Engineer: This site on the DUF4864 domain-containing protein from Alphaproteobacteria asks a binder to satisfy an exposed strand edge, cover oily helical surface and accommodate the charges around both. We start from a 94-residue minibinder.

Target: MRVRFIWALLGSLLFAGPALAQAAMPSEAVQEKLIKTCILTLNDANLTGNYSVLHAKLAKPFRTQFAPDKLKAGFKGFAAQQIDLSVVAIKTPVASTPAKIDDRGVLQLRGYFDTQPSRVLYELDFLVSEEEWKPLSINVKVRPASEK

Starting binder: MEKDDLFYSDKPVVNFMLPVEGGKFMLLSVSAKKNGKPKKPYFGDEEEYKKLSDEEKQIILDLAKEVNNSDKSMEEIKESEDFKKAVKVILSIQ

Here is the predicted structure of the unmutated complex.
């Protein structure tokens, strides 16, 4: 009995840790879902001024650092432009670089939506947090497609 | 070509929301006028911006100018001197 308890505790050493087993590259369809869901959630927050949904979807390290009101303040400059990004729902993202998972398990998605008259460029990072890929970095640029 | 593209901004606008050194996150959004001058950036709240020195405000405005007037990718901007200076300013407040 006591030897079996020791073996049960040591038996947990047979697992390399869940992060290694769960860090597989998501399919292109899942990548597209992650990109669109992230941008559309941000878009809704920017247009309504309500950042509680975006906040709830962030990876834990990011979520714990910023309350929803801090997110609202940080995005105020973009939100003031009243740009509606909902068009990304019906467009296919174009990858600028191949999807990559770095040594820390961070999924890096880089690309753009070929929209008119302005293009939406994105750099989005995701971390497996609470068993789901969740946003860790949200970088979005909107610029004229013509560069003029 | 499609009219259902509701995206009609002719101004560059950028959000930066990313991890930086020390386990902290940077929040910044910037925009520009058509004449190339950046609007006042937002990276926290107005009270935090008001606390910046004139030199520190200029560092943030230089980043906003680079972001809005440059053909650089967001990755290239993150490697720029302007970005590195701005991160240092933001971390000094947070």

Analyst: Every structure and binding outcome here is computed rather than measured.

Engineer: In the binder's loops, Y42 rests against target K76 and G77, L6 grazes target D84 and V87, and K72 grazes target K141. Is L6->A/Y42->F/K72->R predicted to enhance binding?

Analyst: No, it is predicted to reduce binding. No reliable pose emerges, so contacts cannot explain the loss or single out an edit. The starting design remains the running best.

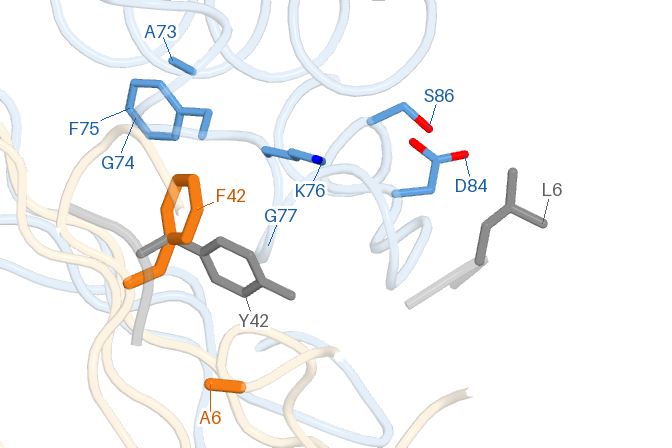
Y42->F and L6->A are shown near target K76, G77 and D84, with old side chains gray, new ones orange and target residues blue. The close-ups each come from a single predicted structure, whose polar contacts are dashed; the description keeps to bonds found in a majority of the models.

Engineer: M74, in the binder's third helix, leans on target E123. Would M74->V leave it binding any differently?

Analyst: Yes, it is predicted to bind more strongly, and the edit is kept. V74 touches target E123 and N139, and its backbone hydrogen-bonds to E123. That bond does not require valine, so the gain may reflect how the helix settles in this design.

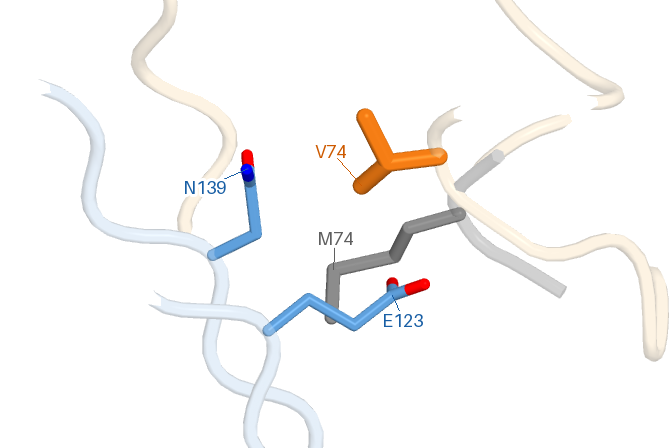
M74->V is shown beside target E123 and N139, with the old binder laid onto the new pose.

Engineer: N15, in the binder's first strand, pairs its backbone with target V140 and touches F75 and F78. Binder loop residue G44 skims target K70, A73 and G74. Is N15->A/G44->A likely to hurt the interaction?

Analyst: No, it is predicted to help, and both edits carry forward. A15 keeps the same contacts, while A44 meets target F66 and K70. Binder S29 gains a hydrogen bond to the target K76 backbone, though binder M17 loses target F75. A methyl may suit aromatic neighbours better than a polar amide does, but either edit could be responsible.

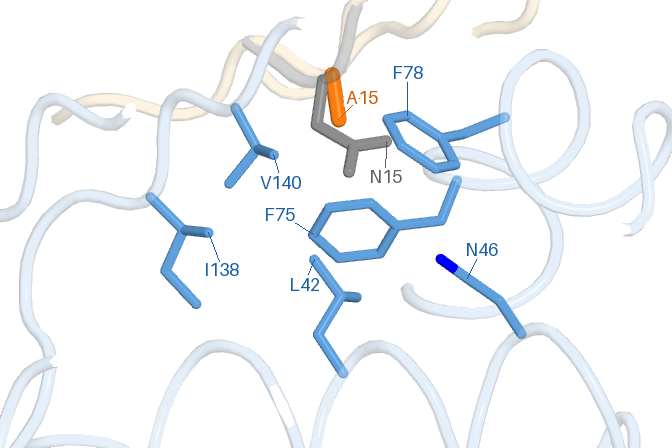
N15->A is shown among target F75, F78, I138 and V140.

Engineer: Binder loop residue F7 covers target I83, L85, V87, T115, S118, V120 and V142, with backbone bonds to Q116 and S118. In the binder's first strand, P12 grazes target V142 and V14 touches target K141. If we swap in F7->D/P12->T/V14->A, does the binder hold on any differently?

Analyst: Yes, it is predicted to hold on far better, and this becomes the running best. D7 touches only target P117, T12 reaches target R143, and A14 retains target K141. Binder D5 gains contact with target V87 and T115 and a hydrogen bond to the Q116 backbone. Aspartate is poorly suited to an oily patch, so the loop may rearrange favorably, though no edit can be credited alone.

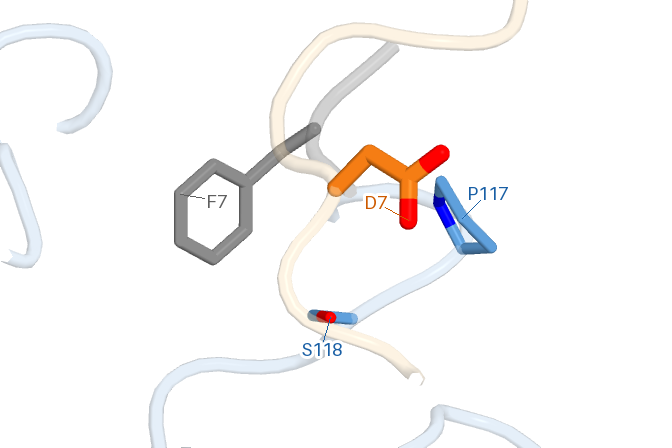
F7->D is shown near target P117 and S118, with the old binder laid onto the new pose.

Engineer: In the binder's second strand, L27 contacts target F66, L71, G74 and F75, while L28 just brushes target G74. What is the expected effect of L27->F/L28->F?

Analyst: It is expected to enhance binding, and both edits stay. F27 keeps those neighbours and adds target F62, whereas F28 remains peripheral. Elsewhere, target N139 trades binder F16 for V74, and binder A44 loses target K70. The larger ring at 27 plausibly fills the aromatic patch better, although the edits are not separated.

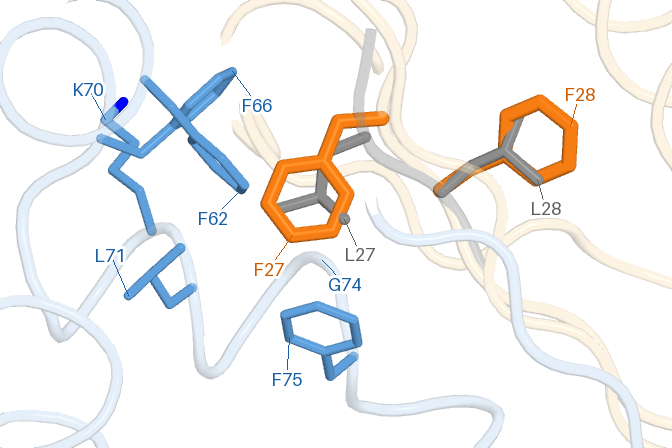
L27->F/L28->F is shown with target F62, F66, L71, G74 and F75.

Engineer: K11, in the binder's first strand, lies against target Q81 and hydrogen-bonds to it. E46, in its first helix, touches target A73. Is it correct that K11->L/E46->N is predicted to outperform the running best?

Analyst: No, it is predicted to underperform badly and is dropped. It has no dependable pose. Leucine cannot make a side-chain hydrogen bond, which may matter, but so may the helix edit.

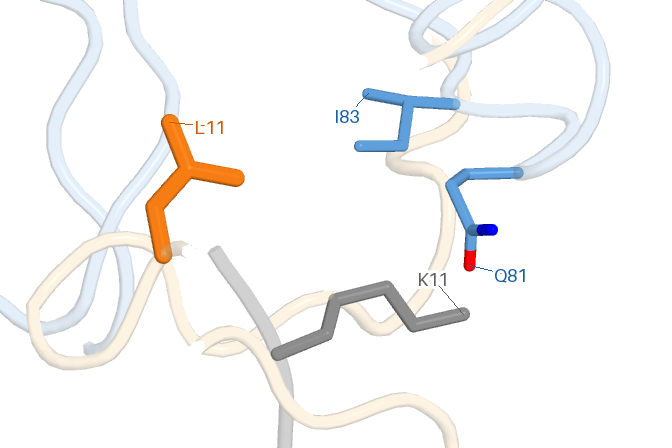
K11->L is shown near target Q81 and I83, with the variant laid onto the earlier design's pose.

Engineer: A14, in the binder's first strand, sits against target K141. Does A14->M enhance predicted binding?

Analyst: No, it reduces predicted binding, so alanine stays. M14 still touches target K141, and binder Y8 and N68 even gain hydrogen bonds to target Q82 and K141, respectively. The contacts do not explain the decline.

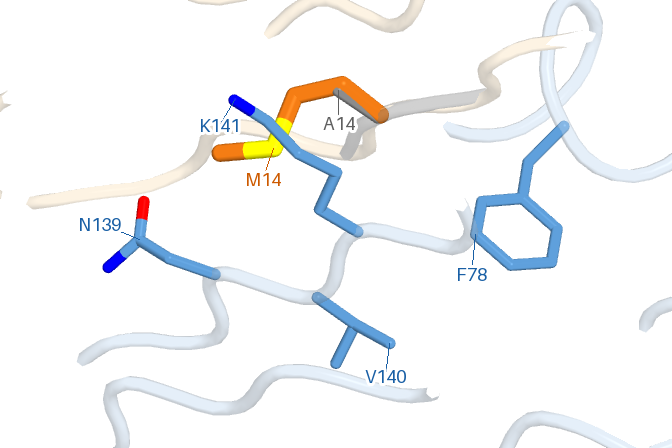
A14->M is shown with target F78, N139, V140 and K141.

Engineer: F16, on the same binder strand, hardly reaches target I138 and N139. Would F16->M bind any differently from the running best?

Analyst: No, predicted binding is essentially the same, and F16 stays. Methionine only skims those residues too, suggesting that neither side chain contributes much.

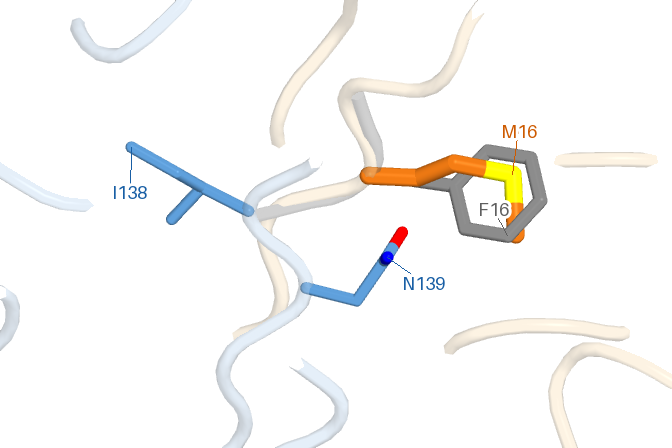
F16->M is shown beside target I138 and N139.

Engineer: Binder loop residue S70 lies at the fringe of target K141 and R143. Is S70->V likely to hurt the interaction?

Analyst: No, the modelled interaction stays about the same, and the edit is not kept. The V70 backbone bonds to target K141, but binder D71 loses its salt bridge to target R143. Gain and loss may cancel.

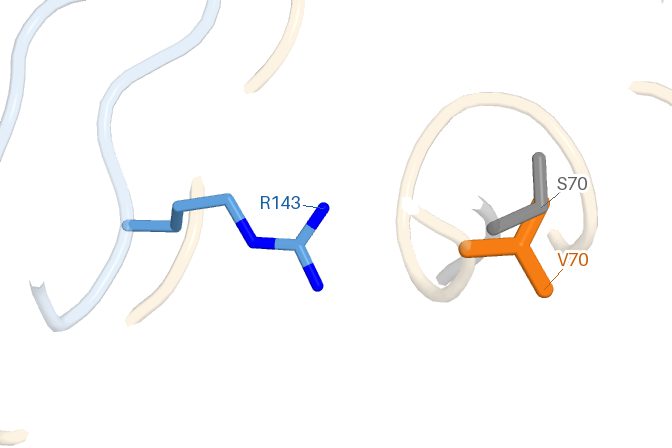
S70->V is shown near target R143.

Engineer: Binder loop residue D5 forms a salt bridge with target K91, touches V87 and T115, and bonds to the Q116 backbone. Binder V74, in the third helix, contacts target E123 and N139. With D5->K/V74->M, does the binder hold on any differently?

Analyst: Not really; the predicted hold is as before, so the running best stands. K5 largely withdraws, but binder D4 takes over the salt bridge to target K91 and backbone pairing with Q116, which may compensate. M74 matches valine's contacts, so valine appears dispensable in this setting.

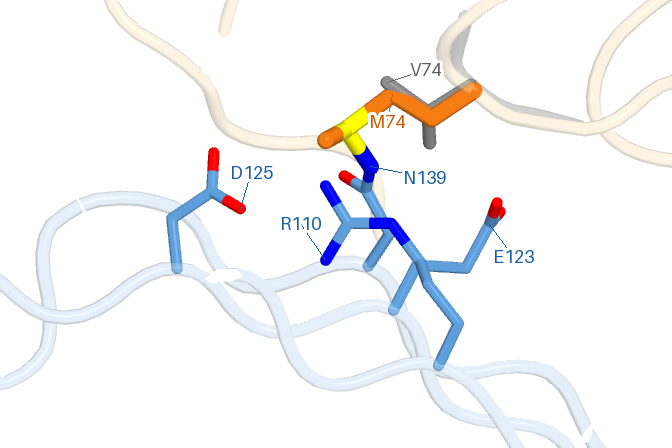
V74->M is shown among target R110, E123, D125 and N139.

Engineer: Binder D5 therefore still engages target V87, K91, T115 and Q116. What is the expected effect of D5->F?

Analyst: It is expected to have essentially no effect, and D5 stays. F5 rests on target P117, while binder D4 again picks up target K91 and Q116. The loop seems able to slide a neighbouring aspartate into place.

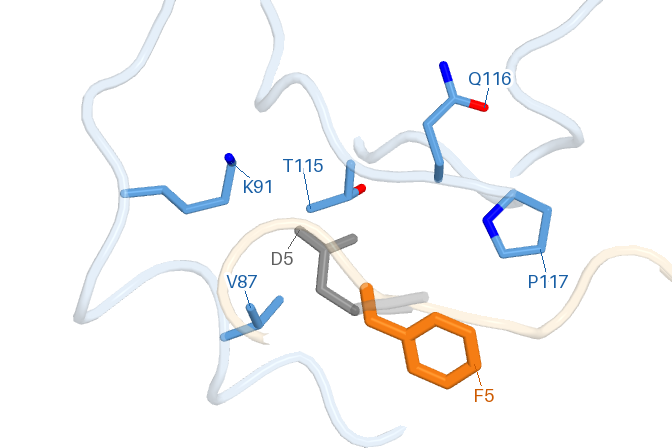
D5->F is shown with target V87, K91, T115, Q116 and P117.

Engineer: In the binder's second strand, F25 covers target P61, F62, Q65 and F66, and F27 covers target F62, F66, L71, G74 and F75. Is it correct that F25->Y/F27->L is predicted to outperform the running best?

Analyst: No, its predicted binding is far weaker, and it is set aside. Y25 touches target F66 and S137 and bonds through its backbone to Q65. Neither new residue reaches target F62, and binder P19 and S29 also lose contacts. The added hydroxyl, the smaller leucine or both probably disturb the aromatic cluster.

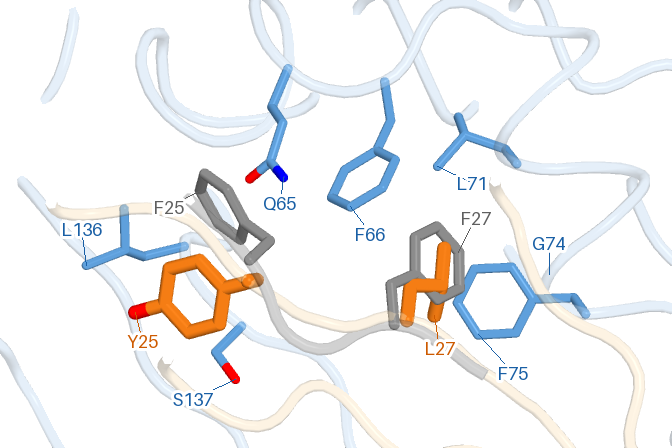
F25->Y/F27->L is shown with target Q65, F66, L71, F75 and S137.

Engineer: Binder loop residue Y8 touches target I83 and hydrogen-bonds with D84 and S118, while binder F27 sits among target F62, F66 and F75. Does Y8->E/F27->E enhance predicted binding?

Analyst: No, it greatly reduces predicted binding and is discarded. No trustworthy pose results. Burying carboxylates against oily surfaces is probably costly, though the blame cannot be divided between the positions.

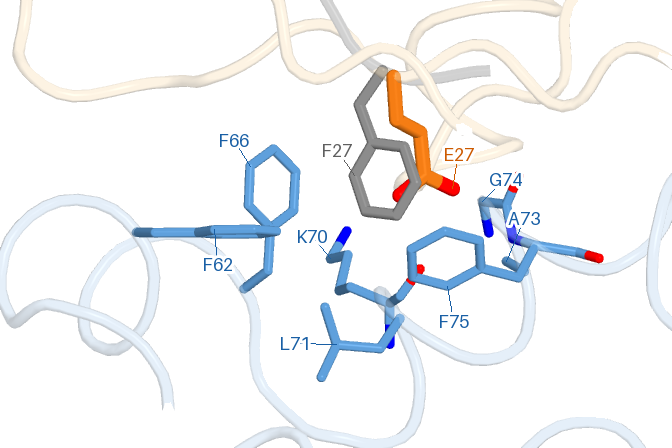
F27->E is shown near target F62, F66, L71 and F75, with the variant laid onto the earlier design's pose.

Engineer: M17, in the binder's first strand, touches target F62, S137 and I138, and its backbone bonds to S137, I138 and N139. Binder F27 shares target F62 within the aromatic patch. Would M17->Y/F27->G bind any differently?

Analyst: Yes, it is predicted to bind far more weakly, so neither edit is kept. Its placement on the target is uncertain. Glycine removes the ring and may loosen the strand, while tyrosine may not fit where flexible methionine does.

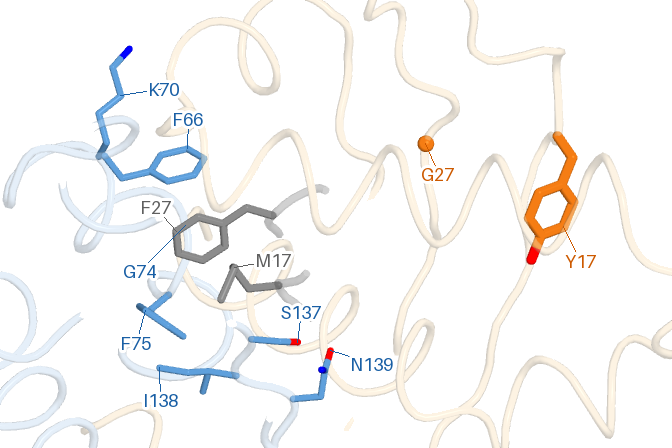
M17->Y/F27->G is shown near target F66, F75, S137 and I138, with the variant laid onto the earlier design's pose.

Engineer: Binder M17 still spans target F62 and the strand edge, and binder loop residue Y42 lies on target K76 and G77. Is M17->N/Y42->Q likely to hurt the interaction?

Analyst: Yes, it is predicted to hurt greatly and is rejected. Q42 keeps tyrosine's partners. N17 still touches target F62 but loses packing against S137 and I138 and backbone pairing with I138. Binder F27 also loses target F62, and binder P19 loses target L136. This suggests that a short polar residue at 17 unsettles the hydrophobic cluster, without ruling out a role for Q42.

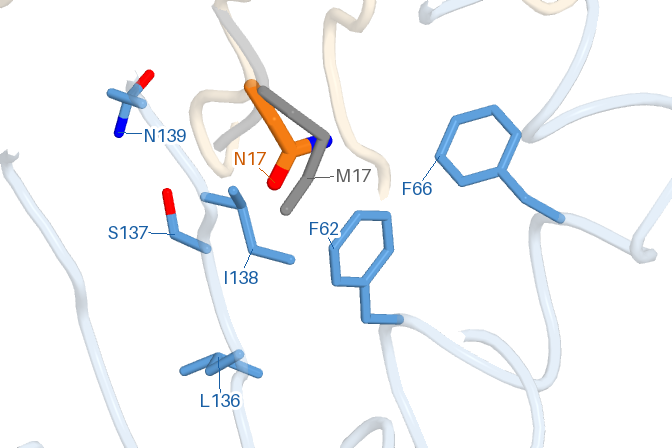
M17->N is shown with target F62, F66, L136, S137, I138 and N139.

Engineer: Which design is best overall?

Analyst: The one carrying F7->D/P12->T/V14->A/N15->A/L27->F/L28->F/G44->A/M74->V. It has a confidently modelled interface and is predicted to bind far better than the start.

Its sequence: MEKDDLDYSDKTVAAFMLPVEGGKFMFFSVSAKKNGKPKKPYFADEEEYKKLSDEEKQIILDLAKEVNNSDKSVEEIKESEDFKKAVKVILSIQ

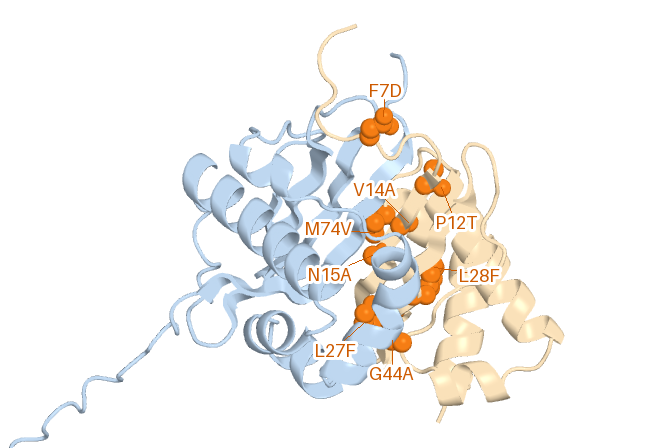
The whole final complex is shown with the target pale blue, the binder pale orange and side chains that differ from the start as orange spheres.

Engineer: What does this target want from a binder?

Analyst: The predictions favor a strand whose V13, A15 and M17 pair with target V142, V140 and I138, with alanine preferred to methionine at binder position 14. Beside it, they favor hydrophobic cover for target F62, F66 and F75: small A15, flexible M17 and aromatic F25 and F27.

Around that core, the favored design places binder L6 against target L85 and V87, binder K11 in a hydrogen bond with target Q81, and a loop aspartate opposite target K91. Binder D45, D71 and E75 form salt bridges with target K70, R143 and R110, respectively. Binder positions 5, 16 and 70 tolerate the replacements tried.

Much of the evidence comes from combined edits, but the predictions favor keeping a hydrogen-bonding side chain at binder position 11 and avoiding asparagine or tyrosine at 17, tyrosine at 25, and a charged or smaller residue at 27.